User: The target is a sigma-54 factor interaction domain-containing protein from Methylocucumis oryzae.

Target sequence: MFTVILPPLRERREDIIPLAKFFLDKHAREFGFGYQGMAQDAEQCLMAYPWPGNVRELENMMERAIVLSGGKTVEIEHLPADILEDKQTKQAPTLQQNLLDTGLNLQVEQLEKRLIQEALNKTGDNKAKAAQLLAISERSLWYKIKKYF

Starting antibody Fv, with heavy (HC) and light (LC) chains each numbered sequentially: VH: DVQLQESGPSLVKPSQTLSLTCSVTGDSISSGLWSWIRKFPGNRLEYMGYVYQGGYTYYNPSLKSRISITRDTSKNQYYLDLNSVTTEDTATYYCANLGRGYWGQGTLVTVSA VL: DIVLTQSPATLSVTPGNSVSLSCRASQSVNSWLHWYQQKSHESPRLLIKFASESVSGIPSRFSGSGSGTDFTLSINSVETEDFGMYFCQQGRNLPLTFGGGTKLEIK

Every structure and outcome here is a prediction, and nothing rests on a binding measurement.

Round one pairs HC G54L with LC R92Q. The glycine has no stable contact, and the arginine only grazes target G34, Q36 and G71. What happens?

Expert: The pair scores above the start and becomes the running best. HC L54 rests against target I145 and F149, with backbone hydrogen bonds to D125 and K127, and HC Y56 now reaches target W142 and I145. LC Q92 makes little contact, so the leucine's hydrophobic packing is the likelier cause, though neither swap is isolated.

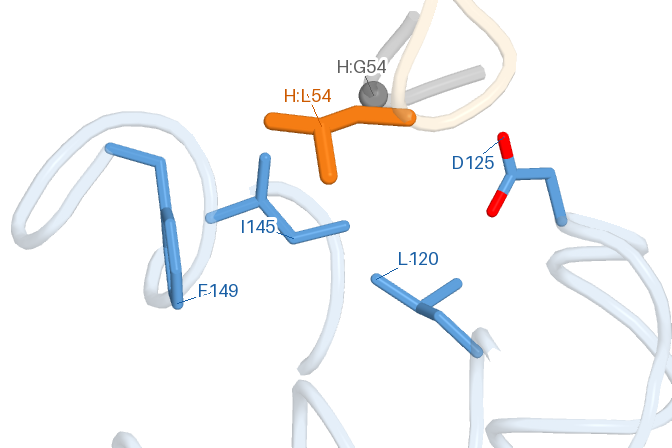
HC G54L near target L120, D125, I145 and F149, with the old binder overlaid on the new pose, the old residue gray, the new orange and the target blue. In every panel, a dashed line is a polar contact in that particular model; a bond that most other predictions lack is treated as absent in the text.

User: LC F50 lies against target R29. What does LC F50Y do?

Expert: It scores level with the running best and is not kept. Tyrosine still meets target R29, suggesting the hydroxyl adds little. HC Y56 and HC R71 lose some packing at no evident cost.

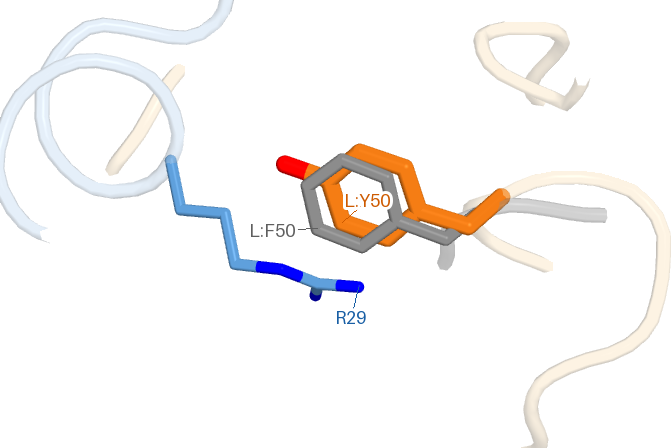
LC F50Y beside target R29.

User: Next are HC G55P and HC G99R. The first glycine has a backbone hydrogen bond to target K127, and the second skims target R29 through G32.

Expert: Together they score far below the running best. HC R99 meets target F31 and forms salt bridges with E30 and E63, but HC P55 holds no contact, and its neighbors HC L54 and HC Y56 lose packing. Proline may distort this CDR-H2 loop, although the bulky arginine could share the blame.

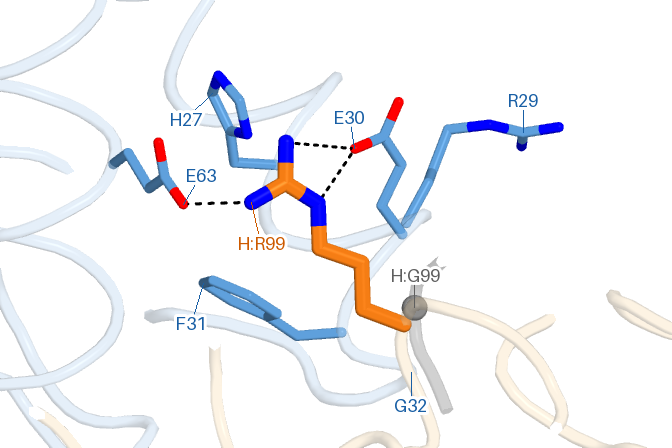
HC G99R among target R29, E30, F31, G32 and E63.

User: How about HC Y50R? The tyrosine touches target F33 and V67 and hydrogen-bonds to the latter's backbone.

Expert: This one scores below the running best. Arginine keeps the hydrogen bond and target F33 but stops packing against V67, and HC L54 and HC Y56 also lose contacts. A ring probably suits this nonpolar patch better than a charge.

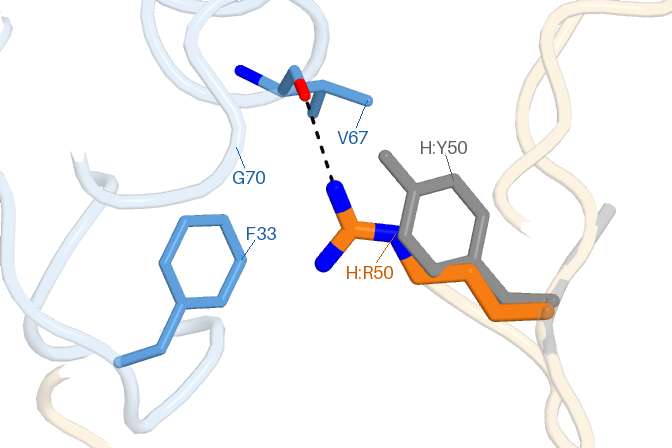
HC Y50R near target F33, V67 and G70, with the old binder overlaid on the new pose.

User: HC Y52 contacts target F31, E63, R64 and V67, hydrogen-bonding to E63, while HC N97 has no regular partner. What comes of HC Y52I with HC N97K?

Expert: The design scores far below the running best. No reliable pose emerges, so there are no new contacts to interpret. Losing the well-connected tyrosine is a plausible cause, but the lysine may contribute.

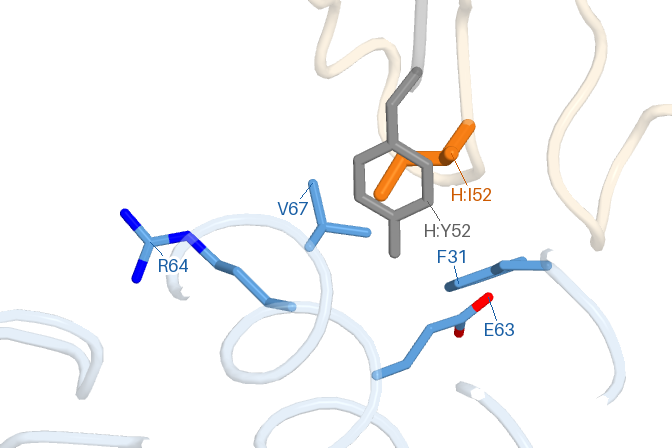
HC Y52I with target F31, E63, R64 and V67.

User: LC L94 sits against target F33 and G70. How does LC L94K fare?

Expert: It scores about the same, so the running best stands. Lysine keeps both contacts, perhaps through its hydrocarbon stem, and adds a hydrogen bond to the backbone of target V67 without apparent benefit.

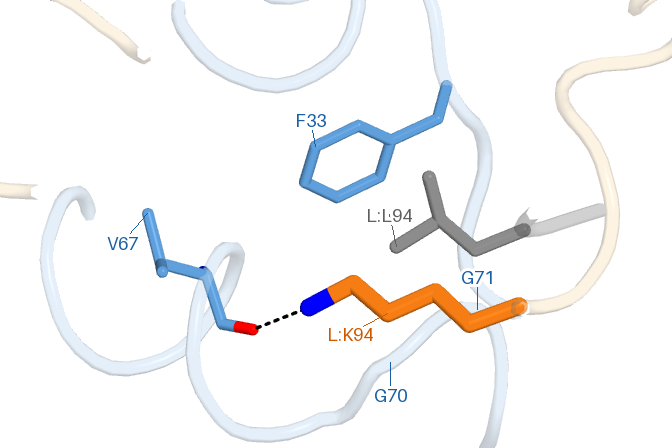
LC L94K near target F33, V67, G70 and G71.

User: And LC L94M, replacing that same leucine?

Expert: Methionine scores above the running best and is carried forward. It retains target F33 and G70 and adds a backbone-to-backbone hydrogen bond with G70. LC H34 and LC Q92 bond to the backbones of target G32 and G71, respectively, and LC F50 reaches target G32. The latter two contacts also appear with lysine, so the advantage may lie in a flexible, uncharged side chain seating CDR-L3 more snugly.

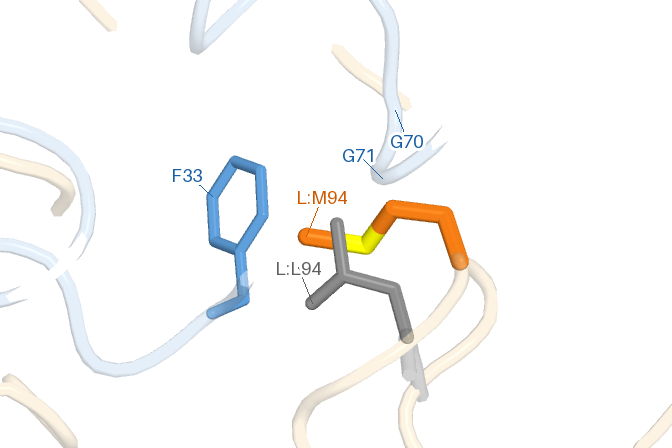
LC L94M near target F33, G70 and G71.

User: This round combines HC G55P and LC Q92R. The glycine's backbone bonds to target K127, and the glutamine bonds to the backbone of target G71.

Expert: The combination scores below the running best. HC P55 meets target Q117 and F149, and LC R92 meets target Q36, but both hydrogen bonds vanish, and HC L54 loses target D125 and F149. Proline again seems to disturb its loop, though either swap could be responsible.

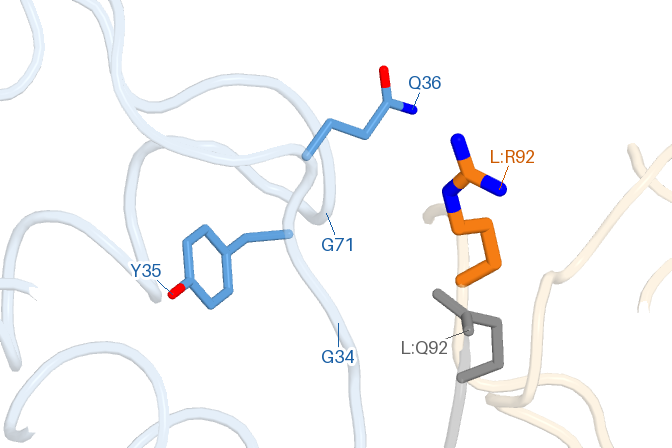
LC Q92R near target G34, Y35, Q36 and G71.

User: What about HC G32S with HC Y52R? The glycine just brushes target F31, and the tyrosine engages target F31, E63, R64 and V67.

Expert: That scores far below the running best. HC S32 stays peripheral, while HC R52 keeps only target V67, and nearby backbone bonds to target D125 and K127 disappear. The missing aromatic ring is the stronger suspect.

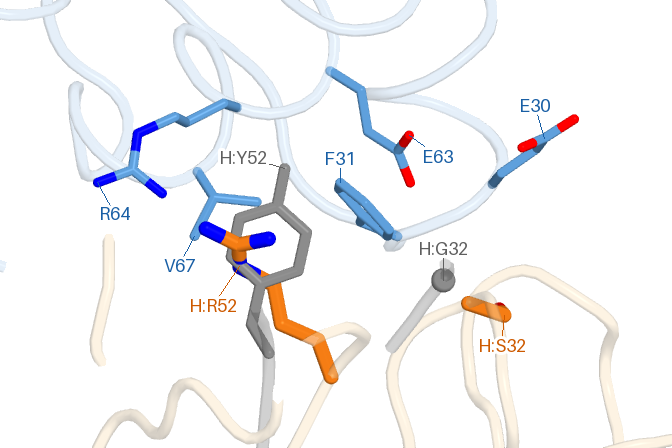
HC Y52R and HC G32S with target E30, F31, E63, R64 and V67.

User: In CDR-H1, HC L33 nestles against target F31, F33 and V67. What is the effect of HC L33I?

Expert: It scores on a par with the running best, and leucine stays. Isoleucine touches the same residues, so this hydrophobic spot seems to accept either shape.

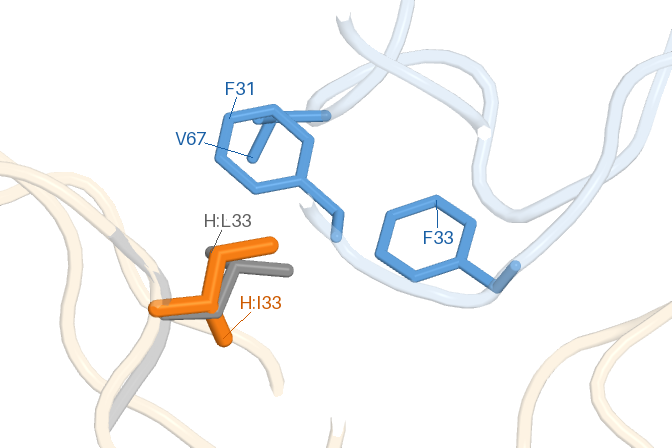
HC L33I beside target F31, F33 and V67.

User: Now HC Y56I with LC N93L. The tyrosine contacts target L68, W142 and I145, and the asparagine hardly reaches target G70 and G71.

Expert: These score above the running best, and both are adopted. HC I56 keeps only target L68, while LC L93 settles against target G71 and K72. Elsewhere, HC T73 and HC G99 gain hydrogen bonds to the backbones of target N121 and F31, respectively. Added CDR-L3 packing or a small shift in pose could explain the gain, but the credit cannot be divided.

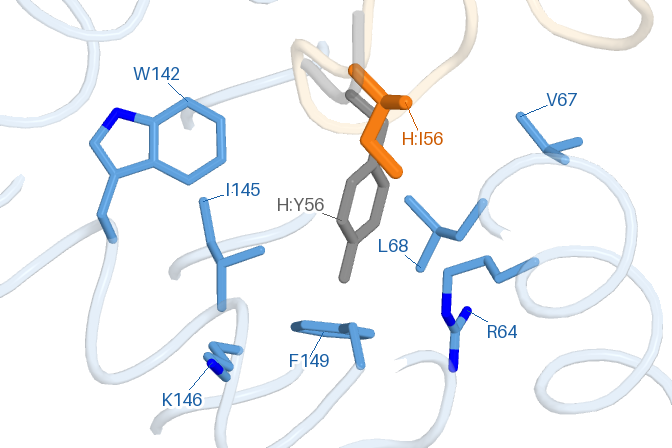
HC Y56I among target R64, V67, L68, W142 and I145.

User: By now HC G55 only grazes target D125, K127 and W142. What does HC G55S give?

Expert: A design that scores about even, leaving the running best unchanged. Serine also makes only faint contact, with target D125 and K127, and HC I56 shifts from target L68 to R64. A small side chain apparently fits.

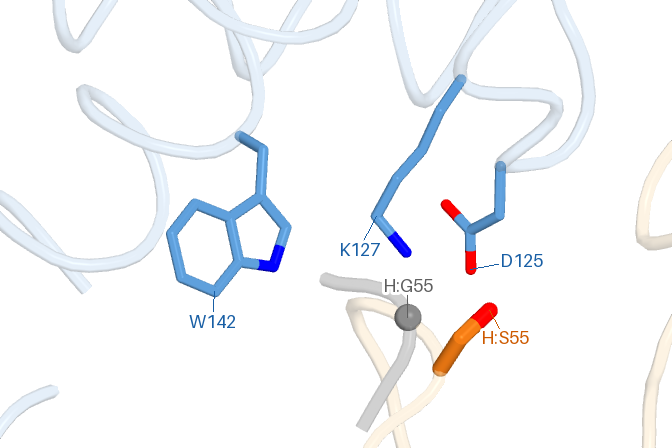
HC G55S near target D125, K127 and W142.

User: HC I56 leans on target L68. How does HC I56G compare?

Expert: Glycine scores below the running best. It makes no lasting contact, so the cost probably comes from lost hydrophobic packing or a looser loop.

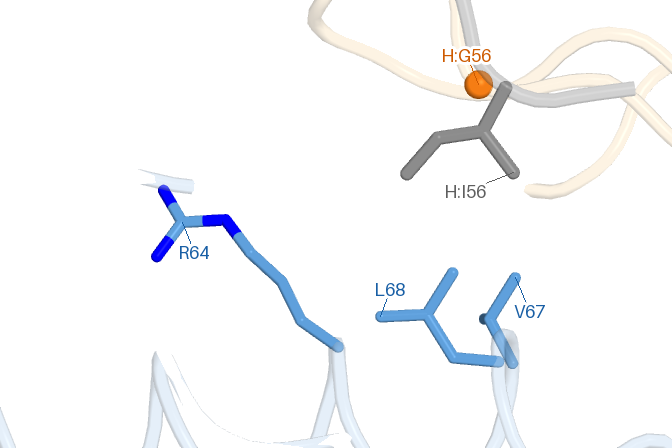
HC I56G near target R64, V67 and L68.

User: Take HC Y52R with LC E53V. The tyrosine still spans target F31, E63, R64 and V67, and the glutamate forms a salt bridge with target R29.

Expert: The result scores far below the running best. LC V53 loses the salt bridge, HC R52 holds only target V67, and HC L33 and HC Y50 both let go of that valine. Each swap removes an interaction, so both may hurt.

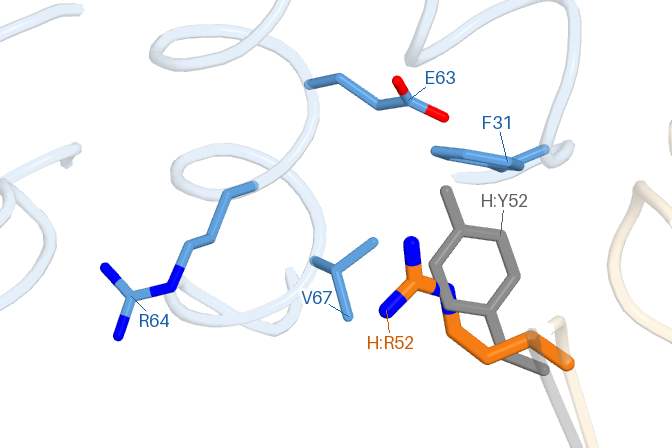
HC Y52R with target F31, E63, R64 and V67.

User: And HC Y52R with LC F50Y? The tyrosine has those same partners, and the phenylalanine touches target R29 and G32.

Expert: This pairing also scores far below the running best. HC R52 touches target V67 and forms a salt bridge with E63, yet HC L33 and HC Y50 again lose the valine. LC Y50 keeps only target R29. Since LC F50Y alone is neutral in an earlier design, the arginine is probably at fault: a salt bridge seems no substitute for the ring's packing.

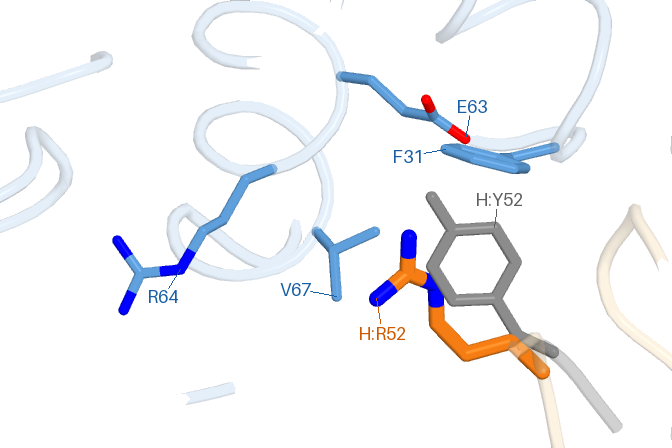
HC Y52R beside target F31, E63, R64 and V67.

User: Which design is best overall?

Expert: The one carrying HC G54L, HC Y56I, LC R92Q, LC N93L and LC L94M. It scores far above the start, and its interface is predicted with confidence.

Final sequence: VH: DVQLQESGPSLVKPSQTLSLTCSVTGDSISSGLWSWIRKFPGNRLEYMGYVYQLGITYYNPSLKSRISITRDTSKNQYYLDLNSVTTEDTATYYCANLGRGYWGQGTLVTVSA VL: DIVLTQSPATLSVTPGNSVSLSCRASQSVNSWLHWYQQKSHESPRLLIKFASESVSGIPSRFSGSGSGTDFTLSINSVETEDFGMYFCQQGQLMPLTFGGGTKLEIK

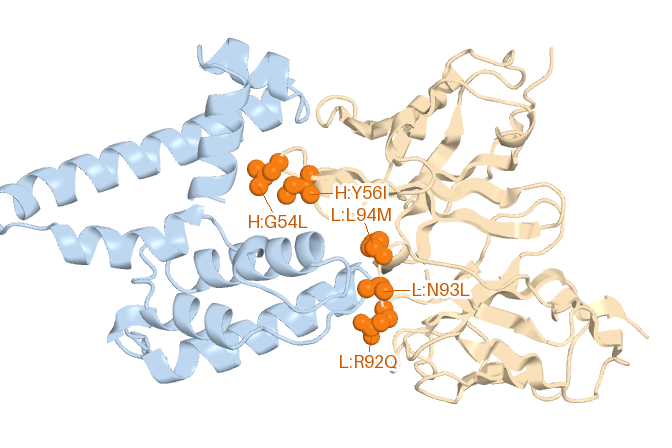
The whole final complex, with the target pale blue, the binder pale orange and side chains that differ from the start as orange spheres.

User: What does this target want from a binder?

Expert: The predictions favor aromatic and aliphatic cover over target F31, F33 and V67. That means tyrosines at HC 50 and HC 52, which both pack and hydrogen-bond, and leucine or isoleucine at HC 33. Around target R29, the modelled interface uses LC W32, an aromatic ring at LC 50 and the LC E53 salt bridge, though neither the tryptophan nor the glutamate is tested alone.

Beside target G70 through K72, they favor methionine at LC 94, with LC Q92 bonding to the backbone and LC L93 packing alongside. On the other chain, hydrophobic HC L54 reaches target L120 and F149, and HC I56 covers target L68. Apart from methionine, these gains come from paired swaps. HC 55 looks best kept small.

The predictions argue against arginine at HC 50, glycine at HC 56 and, on paired evidence, replacing HC Y52 or putting proline at HC 55. They favor preserving close packing and backbone hydrogen bonds over trading them for new salt bridges.